The binder covers a mostly helical surface of a bacterial GIY-YIG domain-containing protein, where a patch of leucine, isoleucine and phenylalanine side chains is bordered by charged residues and proline-containing loops.

Target sequence: MARRPHYHVYVIELSKDVLLEPRFRKSNPDYVEGQPCVYVGMTGLDPDVRFDKHKAGIQANRYVTKYGLRLLPDLYEGFNPMRYEDAQAREVEIGIDLRSAGFGVWQA

The starting design, an 81-residue minibinder: SDEEILERASREMARLKRQMQRVYRDIDRVERRLRRAGPSERRRLERELAALEAREKAILQRRAAVLKEFIGALGRIYANQ

Here is the predicted structure of the unmutated complex.
């Protein structure tokens, strides 16, 4: 029961204005100019629902509230749904892979 | 081309997603049977469950590799504008 796959990873495109945030830049020392900026998260909700909550400021990440543009399903939809521990591992690995490609990444 | 890599990776992810859905259905079936199994049936079902969990792990690893390839190609496309 507790092992049932109903967790989701998701990736949200952030406005490049997020690069004005010093903490975002500090977290992305290898950012390559021109590459996208994104937020990577995990949720037990449908990613569309989670994104809407972020934009409404409900249990939200402030960078997603302020800079979130849209979900990028091509980066995650093939994994979902997953068991909780698998989603946790995938969230970490997506962030690593995106940073290795020069993306700016924020993860809570 | 990198665009062809993106397309192939997307198709492979869809295929792996379908395979994983079957694995989860099979795991659920085996776990239901285990709740009522006697000693010899339990041992057989436990071997079947172990094989399904190994396949689950292999699919997870393959999905991770496919996404890494997708992200690499996407990053190169952005770098070349």
């Amino acid at each position: 029961m507790a092992r049932r796959p109903h967790y989701h990873v998701y990736v949200i495109e952030l406005s490049k204005d997020v690069l004005l945030e010093p903490r975002f830049r500090k977290s992305n020392p290898d950012y390559v100019e021109g590459q996208p900026c994104v937020y990577v998260g995990m949720t037990g909700l449908d990613p569309d629902v989670r994104f809407d909550k972020h934009k409404a400021g409900i249990q939200a990440n402030r960078y997603v509230t302020k800079y979130g543009l849209r979900l990028l399903p091509d980066l995650y939809e093939g994994f979902n749904p997953m068991r909780y521990e698998d989603a946790q591992a995938r969230e970490v690995e997506i962030g690593i892979d995106l940073r290795s490609a020069g993306f700016g990444v924020w993860q809570a | 081309s990198d665009e062809e890599i993106l397309e192939r990776a997307s198709r492979e992810m869809a295929r792996l997603k379908r395979q994983m859905q079957r694995v989860y259905r099979d795991i659920d079936r085996v776990e239901r049977r285990l709740r009522r199994a006697g000693p010899s049936e339990r041992r057989r079902l436990e071997r079947e469950l172990a094989a399904l969990e190994a396949r689950e792990k292999a699919i997870l690893q393959r999905r991770a590799a496919v996404l890494k390839e997708f992200i690499g190609a996407l990053g190169r496309i952005y770098a070349n504008q």

All structures and outcomes here were computed rather than measured, with each effect judged by comparing predicted interfaces.

At the start, the binder's second helix ran from the target's R83 and D86, across the nonpolar patch at L75, F79, I94 and L98, to the loop at Q35 and P36. Its first helix lay against the target's E77 to N80 stretch and its N-terminus. Each variant was made from, and compared with, the best design so far, called the incumbent. Changes always refer to the binder.

## Variant 1: D28E + F70H

D28E + F70H left the modelled interface about as it was, and neither change was kept. Position 28, in the first helix, only grazed target R4 with either acid. In the second helix, F70 had rested on target D74 and L75, which the smaller, more polar histidine hardly reached. That packing seemed dispensable, at least in this pairing.

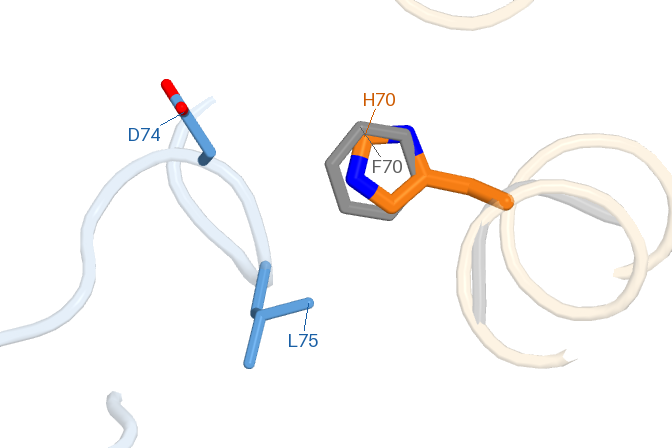
F70H beside target D74 and L75, with the old side chain in gray, the new one in orange and target residues in blue. Throughout, dashed lines are the polar contacts of just the one model drawn; the description keeps to bonds found in a majority of the models.

## Variant 2: Y78W

Y78W was predicted to destabilize the complex and was dropped. Near the end of the second helix, both rings lay against target P36, a common arrangement for an aromatic residue and a proline. The contacts do not explain the loss, though the larger indole may have suited this loop less well.

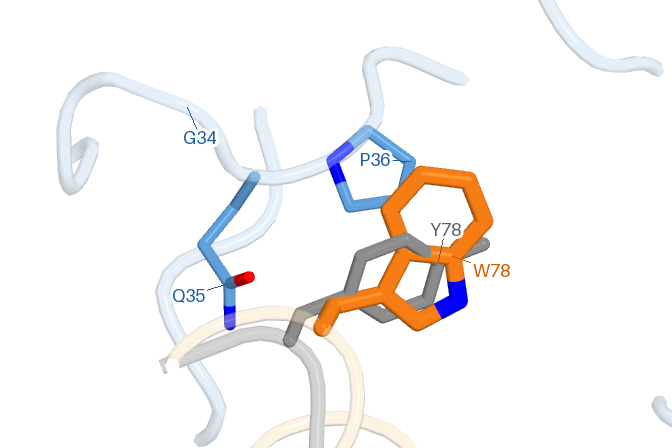
Y78W with target G34, Q35 and P36.

## Variant 3: G75F

With G75F the modelled interface deteriorated sharply, so glycine stayed. The backbone of binder G75 had formed a hydrogen bond to target Q35, whereas the variant could not be placed on the target with any certainty. Glycine lets a helix approach its partner closely, and there was probably no room for a phenyl ring.

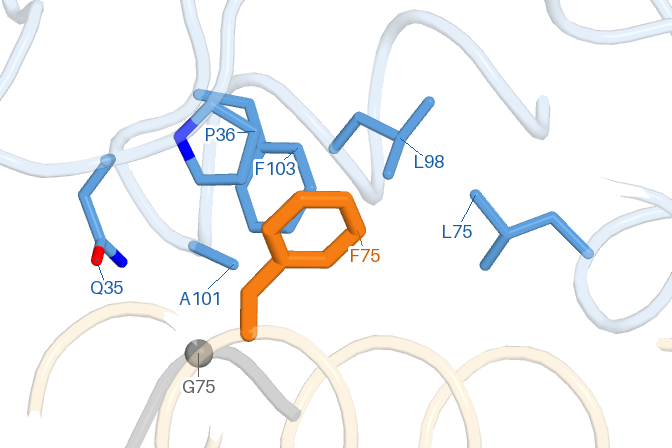
G75F laid onto the earlier design's pose, among target Q35, P36, L75, L98, A101 and F103.

## Variant 4: Y24F + E56R

The modelled interaction got stronger with Y24F + E56R, and this variant became the incumbent. Position 24, in the first helix, stayed against target P5 without its hydroxyl. Binder E56 had formed a salt bridge with target R83 but sat near the like charge of target D86. Arginine reversed this, pairing with D86 while lying along R83, and binder E53 gained a salt bridge to R83. The rearranged charges are a plausible source of the gain, but neither change was tested alone.

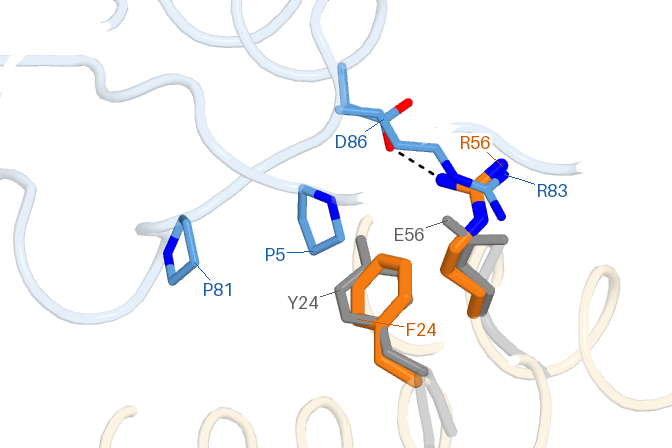
Y24F + E56R with target P5, P81, R83 and D86.

## Variant 5: K17R

K17R weakened the modelled interaction and was not kept. From the first helix, lysine had donated hydrogen bonds to the backbone of target E77 and N80 and leaned on target G78. Arginine only brushed these residues. The charge was the same, so the fit of lysine's compact amino group was probably what mattered.

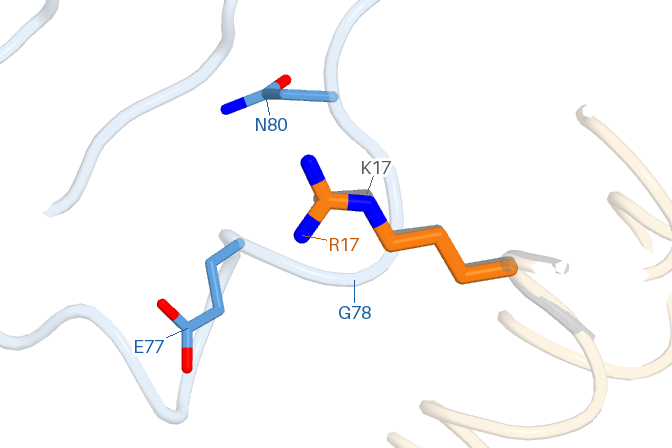
K17R with target E77, G78 and N80.

## Variant 6: K17R + L74V

K17R + L74V was predicted to destabilize the complex greatly, and the incumbent stood. Arginine again gave up the backbone hydrogen bonds, while valine in the second helix fell almost out of reach of target F103, where leucine had been seated. The loss exceeded that from K17R alone, suggesting that shortening position 74 carried its own cost.

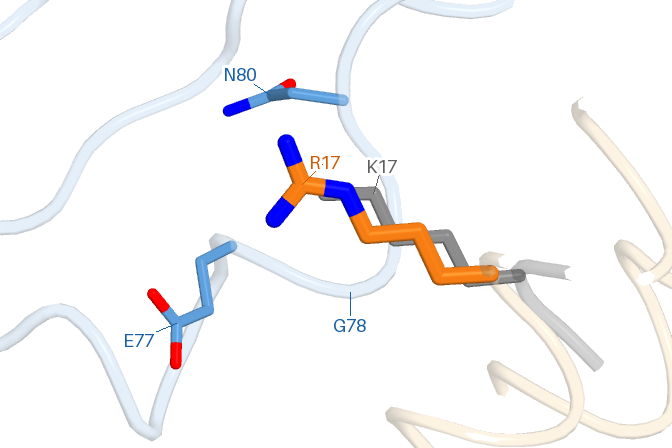
The K17R change of this pair, beside target E77, G78 and N80.

## Variant 7: R56M

The modelled interface deteriorated severely with R56M, which was discarded. Uncharged methionine could not replace the salt bridge to target D86 and made no lasting contact. The binder shifted: its M13 left target G78 and F79, and its L60 left target D86. New contacts at the far end, from binder I71 to target F103 and binder Y78 to target E13, did not compensate. R56 apparently helped hold the whole binder in position.

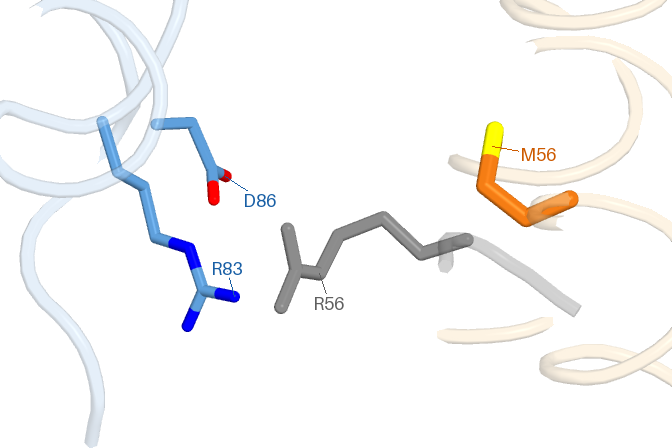
R56M with target R83 and D86.

## Variant 8: R56K

R56K made the modelled interaction much weaker, so arginine remained. Lysine stayed near the like charge of target R83 without lying along it or pairing with target D86. Binder M13 again lost its packing, and binder K17 its hydrogen bond to target E77. Positive charge alone was not enough, and arginine's reach and flat guanidinium group were probably needed too.

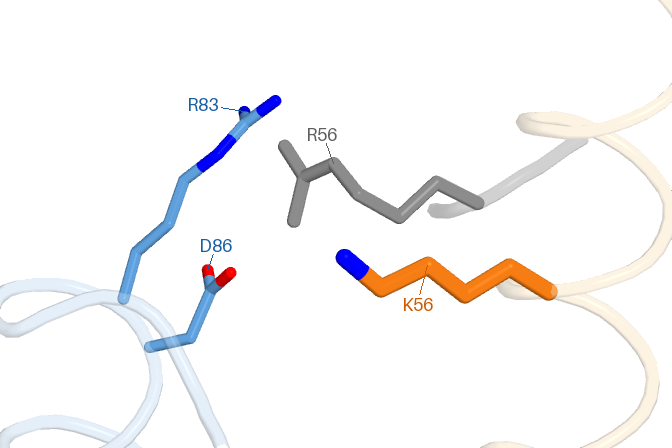
R56K with target R83 and D86.

## Variant 9: Y78W

Y78W, now on the incumbent carrying Y24F + E56R, again made the modelled interface deteriorate and was dropped. Tryptophan sat on target P36 just as tyrosine had, so the preference held in both backgrounds without an evident cause in the contacts.

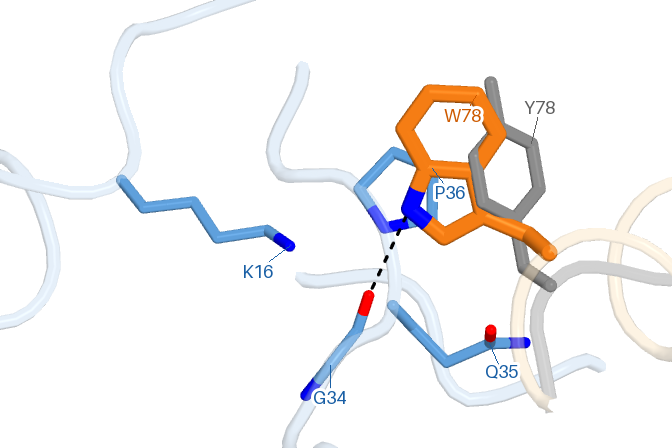
Y78W with target K16, G34, Q35 and P36.

## Variant 10: K17R + R56L

A large destabilization was predicted for K17R + R56L, and neither change was kept. No reliable placement of the binder emerged, so its new contacts could not be read. Losing both lysine's hydrogen bonds to the target backbone and arginine's salt bridge to target D86 would fit the earlier results, though the share of each is unknown.

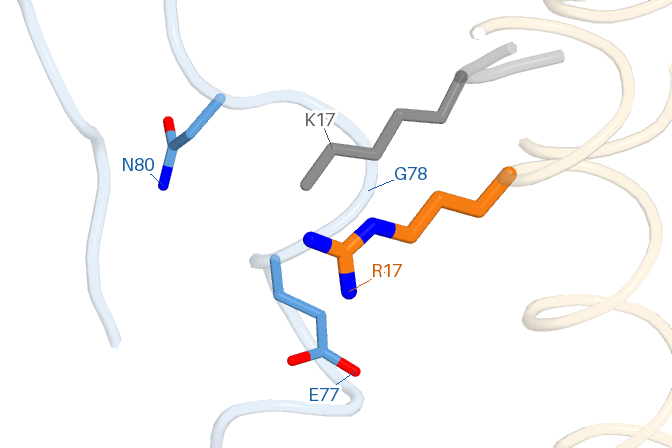
K17R from this variant, with target E77, G78 and N80.

## Variant 11: L67N

The modelled interface improved with L67N, giving a new incumbent. Leucine, in the second helix, had nestled against target L75, F79 and I94, while asparagine kept only the F79 contact. The contacts do not explain the gain, since trading nonpolar packing for a small amide would usually be expected to cost something.

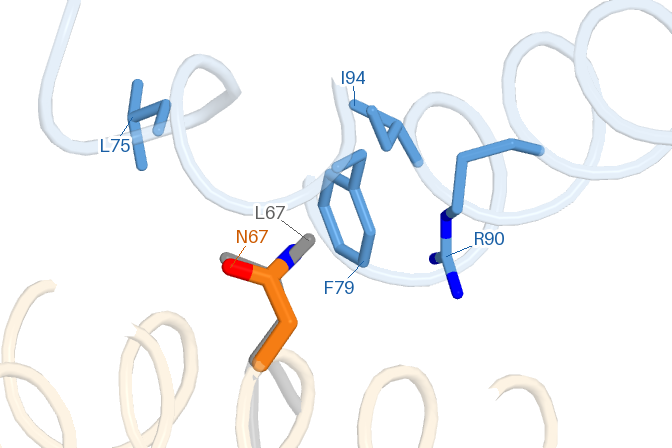
L67N with target L75, F79, R90 and I94.

## Variant 12: L74D

L74D left the modelled interaction far weaker and was rejected. Leucine had rested on target F103, but aspartate only skimmed that ring and target L75, and the neighbouring hydrogen bond from binder G75 to target Q35 disappeared. Gains elsewhere, including a hydrogen bond from binder N67 to the backbone of target L75, did not offset this. Together with variant 6, the result suggests that position 74 needs a nonpolar side chain of sufficient length.

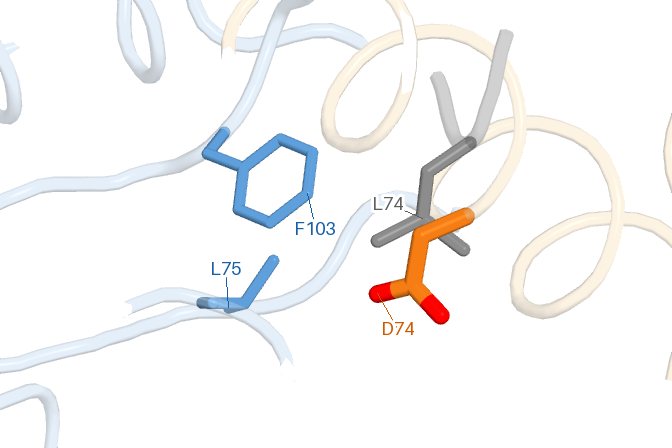
L74D with target L75 and F103.

## Variant 13: A64G

A64G had little effect on the predicted stability of the complex, and alanine was retained. Either residue at this second-helix position made only glancing contact with target F79 and R90, so the methyl group seemed to contribute little.

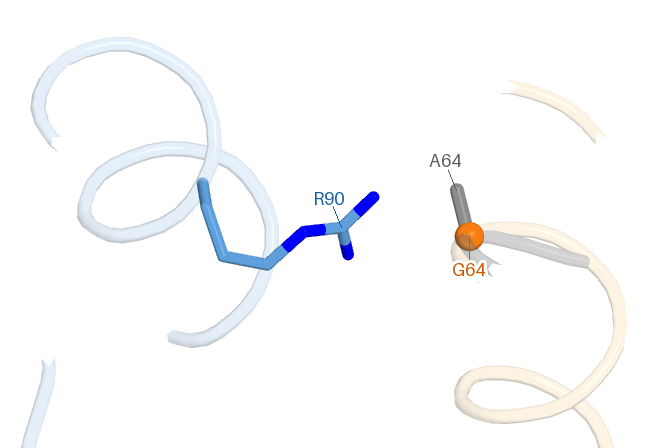
A64G with target R90.

## Variant 14: N67Y

N67Y was predicted to stabilize the complex and was carried forward. Where asparagine had leaned only on target F79, tyrosine spread across target L75, F79, I94 and D97 and formed a hydrogen bond to the L75 backbone. Binder K68 switched from simple packing to a salt bridge with target D97, while binder F70 came off target D74. A broad ring probably covered this patch better than either asparagine or leucine.

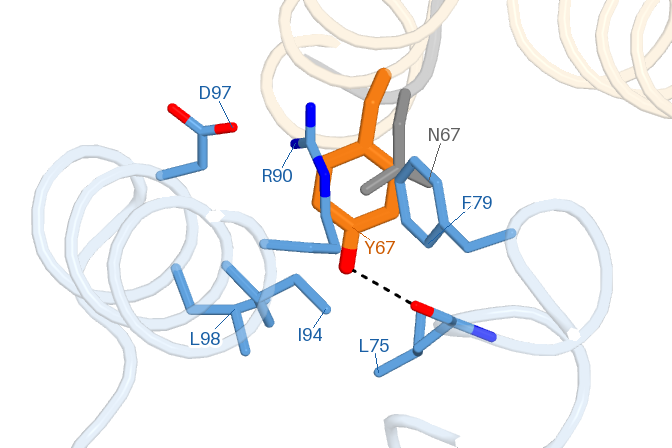
N67Y among target L75, F79, R90, I94, D97 and L98.

## Variant 15: F70V + I71N

With F70V + I71N the modelled interface deteriorated greatly, and the incumbent was kept. Valine lost phenylalanine's hold on target L75 and scarcely met target D74. Asparagine kept isoleucine's contact with target L98 but not with D97. Binder Y67 gained contacts with target Y76 and G78, while binder M13 and K17 lost part of their grip. Since F70H had been tolerated earlier, suspicion falls on the polar residue at 71, but neither change was isolated.

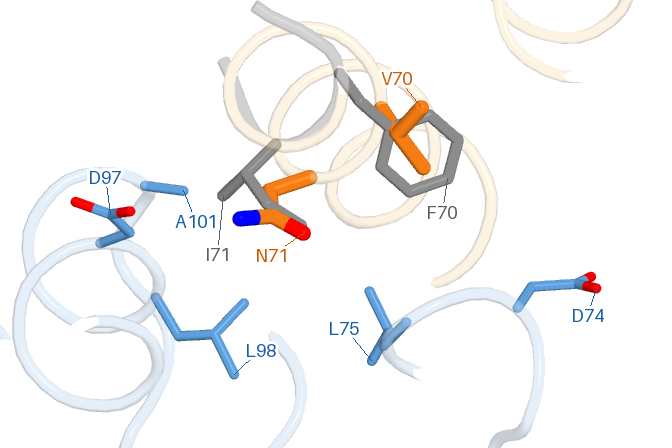
F70V + I71N with target D74, L75, D97, L98 and A101.

## Variant 16: Y67H + Y78F

The modelled interaction was about as strong with Y67H + Y78F, which was not adopted. Histidine preserved the backbone hydrogen bond and the packing at target L75 and F79, but not the contacts with target I94 and D97. Binder K68 reverted from salt bridge to packing, while binder F70 and L74 settled against target D74 and L75 respectively, perhaps balancing the losses. Phenylalanine at 78 still lay on target P36, suggesting that the hydroxyl there mattered little.

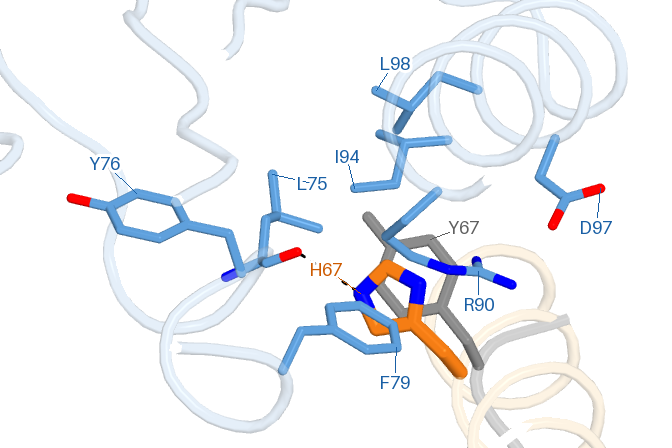
Y67H among target L75, Y76, F79, R90, I94, D97 and L98.

## Variant 17: Y67F

Y67F left the modelled interface essentially unchanged, and tyrosine stayed. Phenylalanine covered the same target residues, L75, F79, I94 and D97, without the backbone hydrogen bond. This points to the ring, more than its hydroxyl, as the source of tyrosine's advantage.

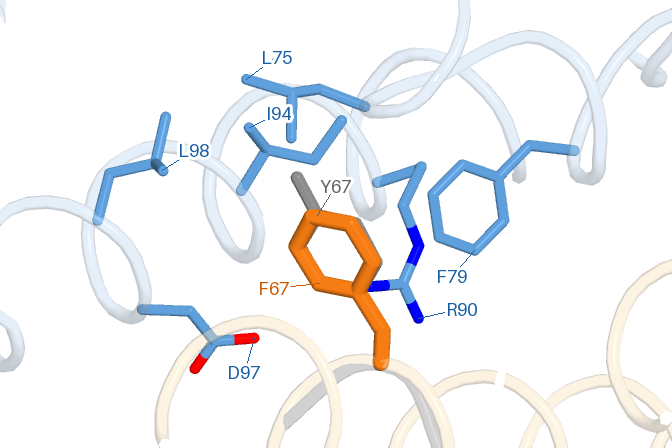
Y67F among target L75, F79, R90, I94, D97 and L98.

## Variant 18: K68H

K68H was predicted neither to stabilize nor to destabilize the complex appreciably, so lysine remained. Its salt bridge from the second helix to target D97 gave way to a hydrogen bond and packing with the same residue, apparently an even exchange.

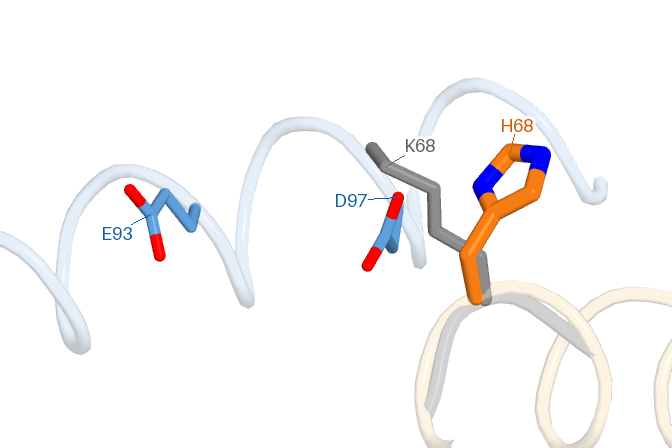
K68H with target E93 and D97.

## The resulting design

The best design was variant 14, which differed from the start by Y24F + E56R + L67Y, with position 67 reached by way of asparagine. Its modelled interface was greatly improved over the starting one and was predicted with confidence.

Final sequence: SDEEILERASREMARLKRQMQRVFRDIDRVERRLRRAGPSERRRLERELAALEARRKAILQRRAAVYKEFIGALGRIYANQ

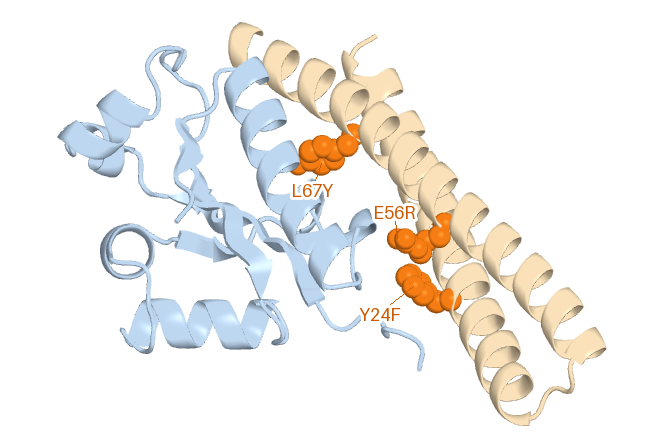
The whole final complex, with the target in pale blue, the binder in pale orange and the side chains that differ from the start as orange spheres.

## What this target wants from a binder

Over the target's nonpolar patch, the predictions favor an aromatic ring at binder position 67. Tyrosine and phenylalanine served about equally, as did histidine alongside Y78F. At the charged edge they favor arginine at binder position 56, paired with target D86, while binder E53 engages target R83. They also favor keeping the binder's K17 against the target backbone at E77 and N80, its L74 on target F103, its G75 beside target Q35, and a tyrosine or phenylalanine at 78 on target P36. Binder positions 28, 64 and 68 tolerated the changes tried, and 70 accepted histidine alongside D28E.

The predictions disfavor bulk at binder position 75, tryptophan at 78, short or acidic side chains at 74, methionine at 56, and the F70V + I71N pair. They also disfavor treating lysine and arginine as interchangeable: the modelled interaction weakened with arginine at 17, and weakened greatly with lysine at 56.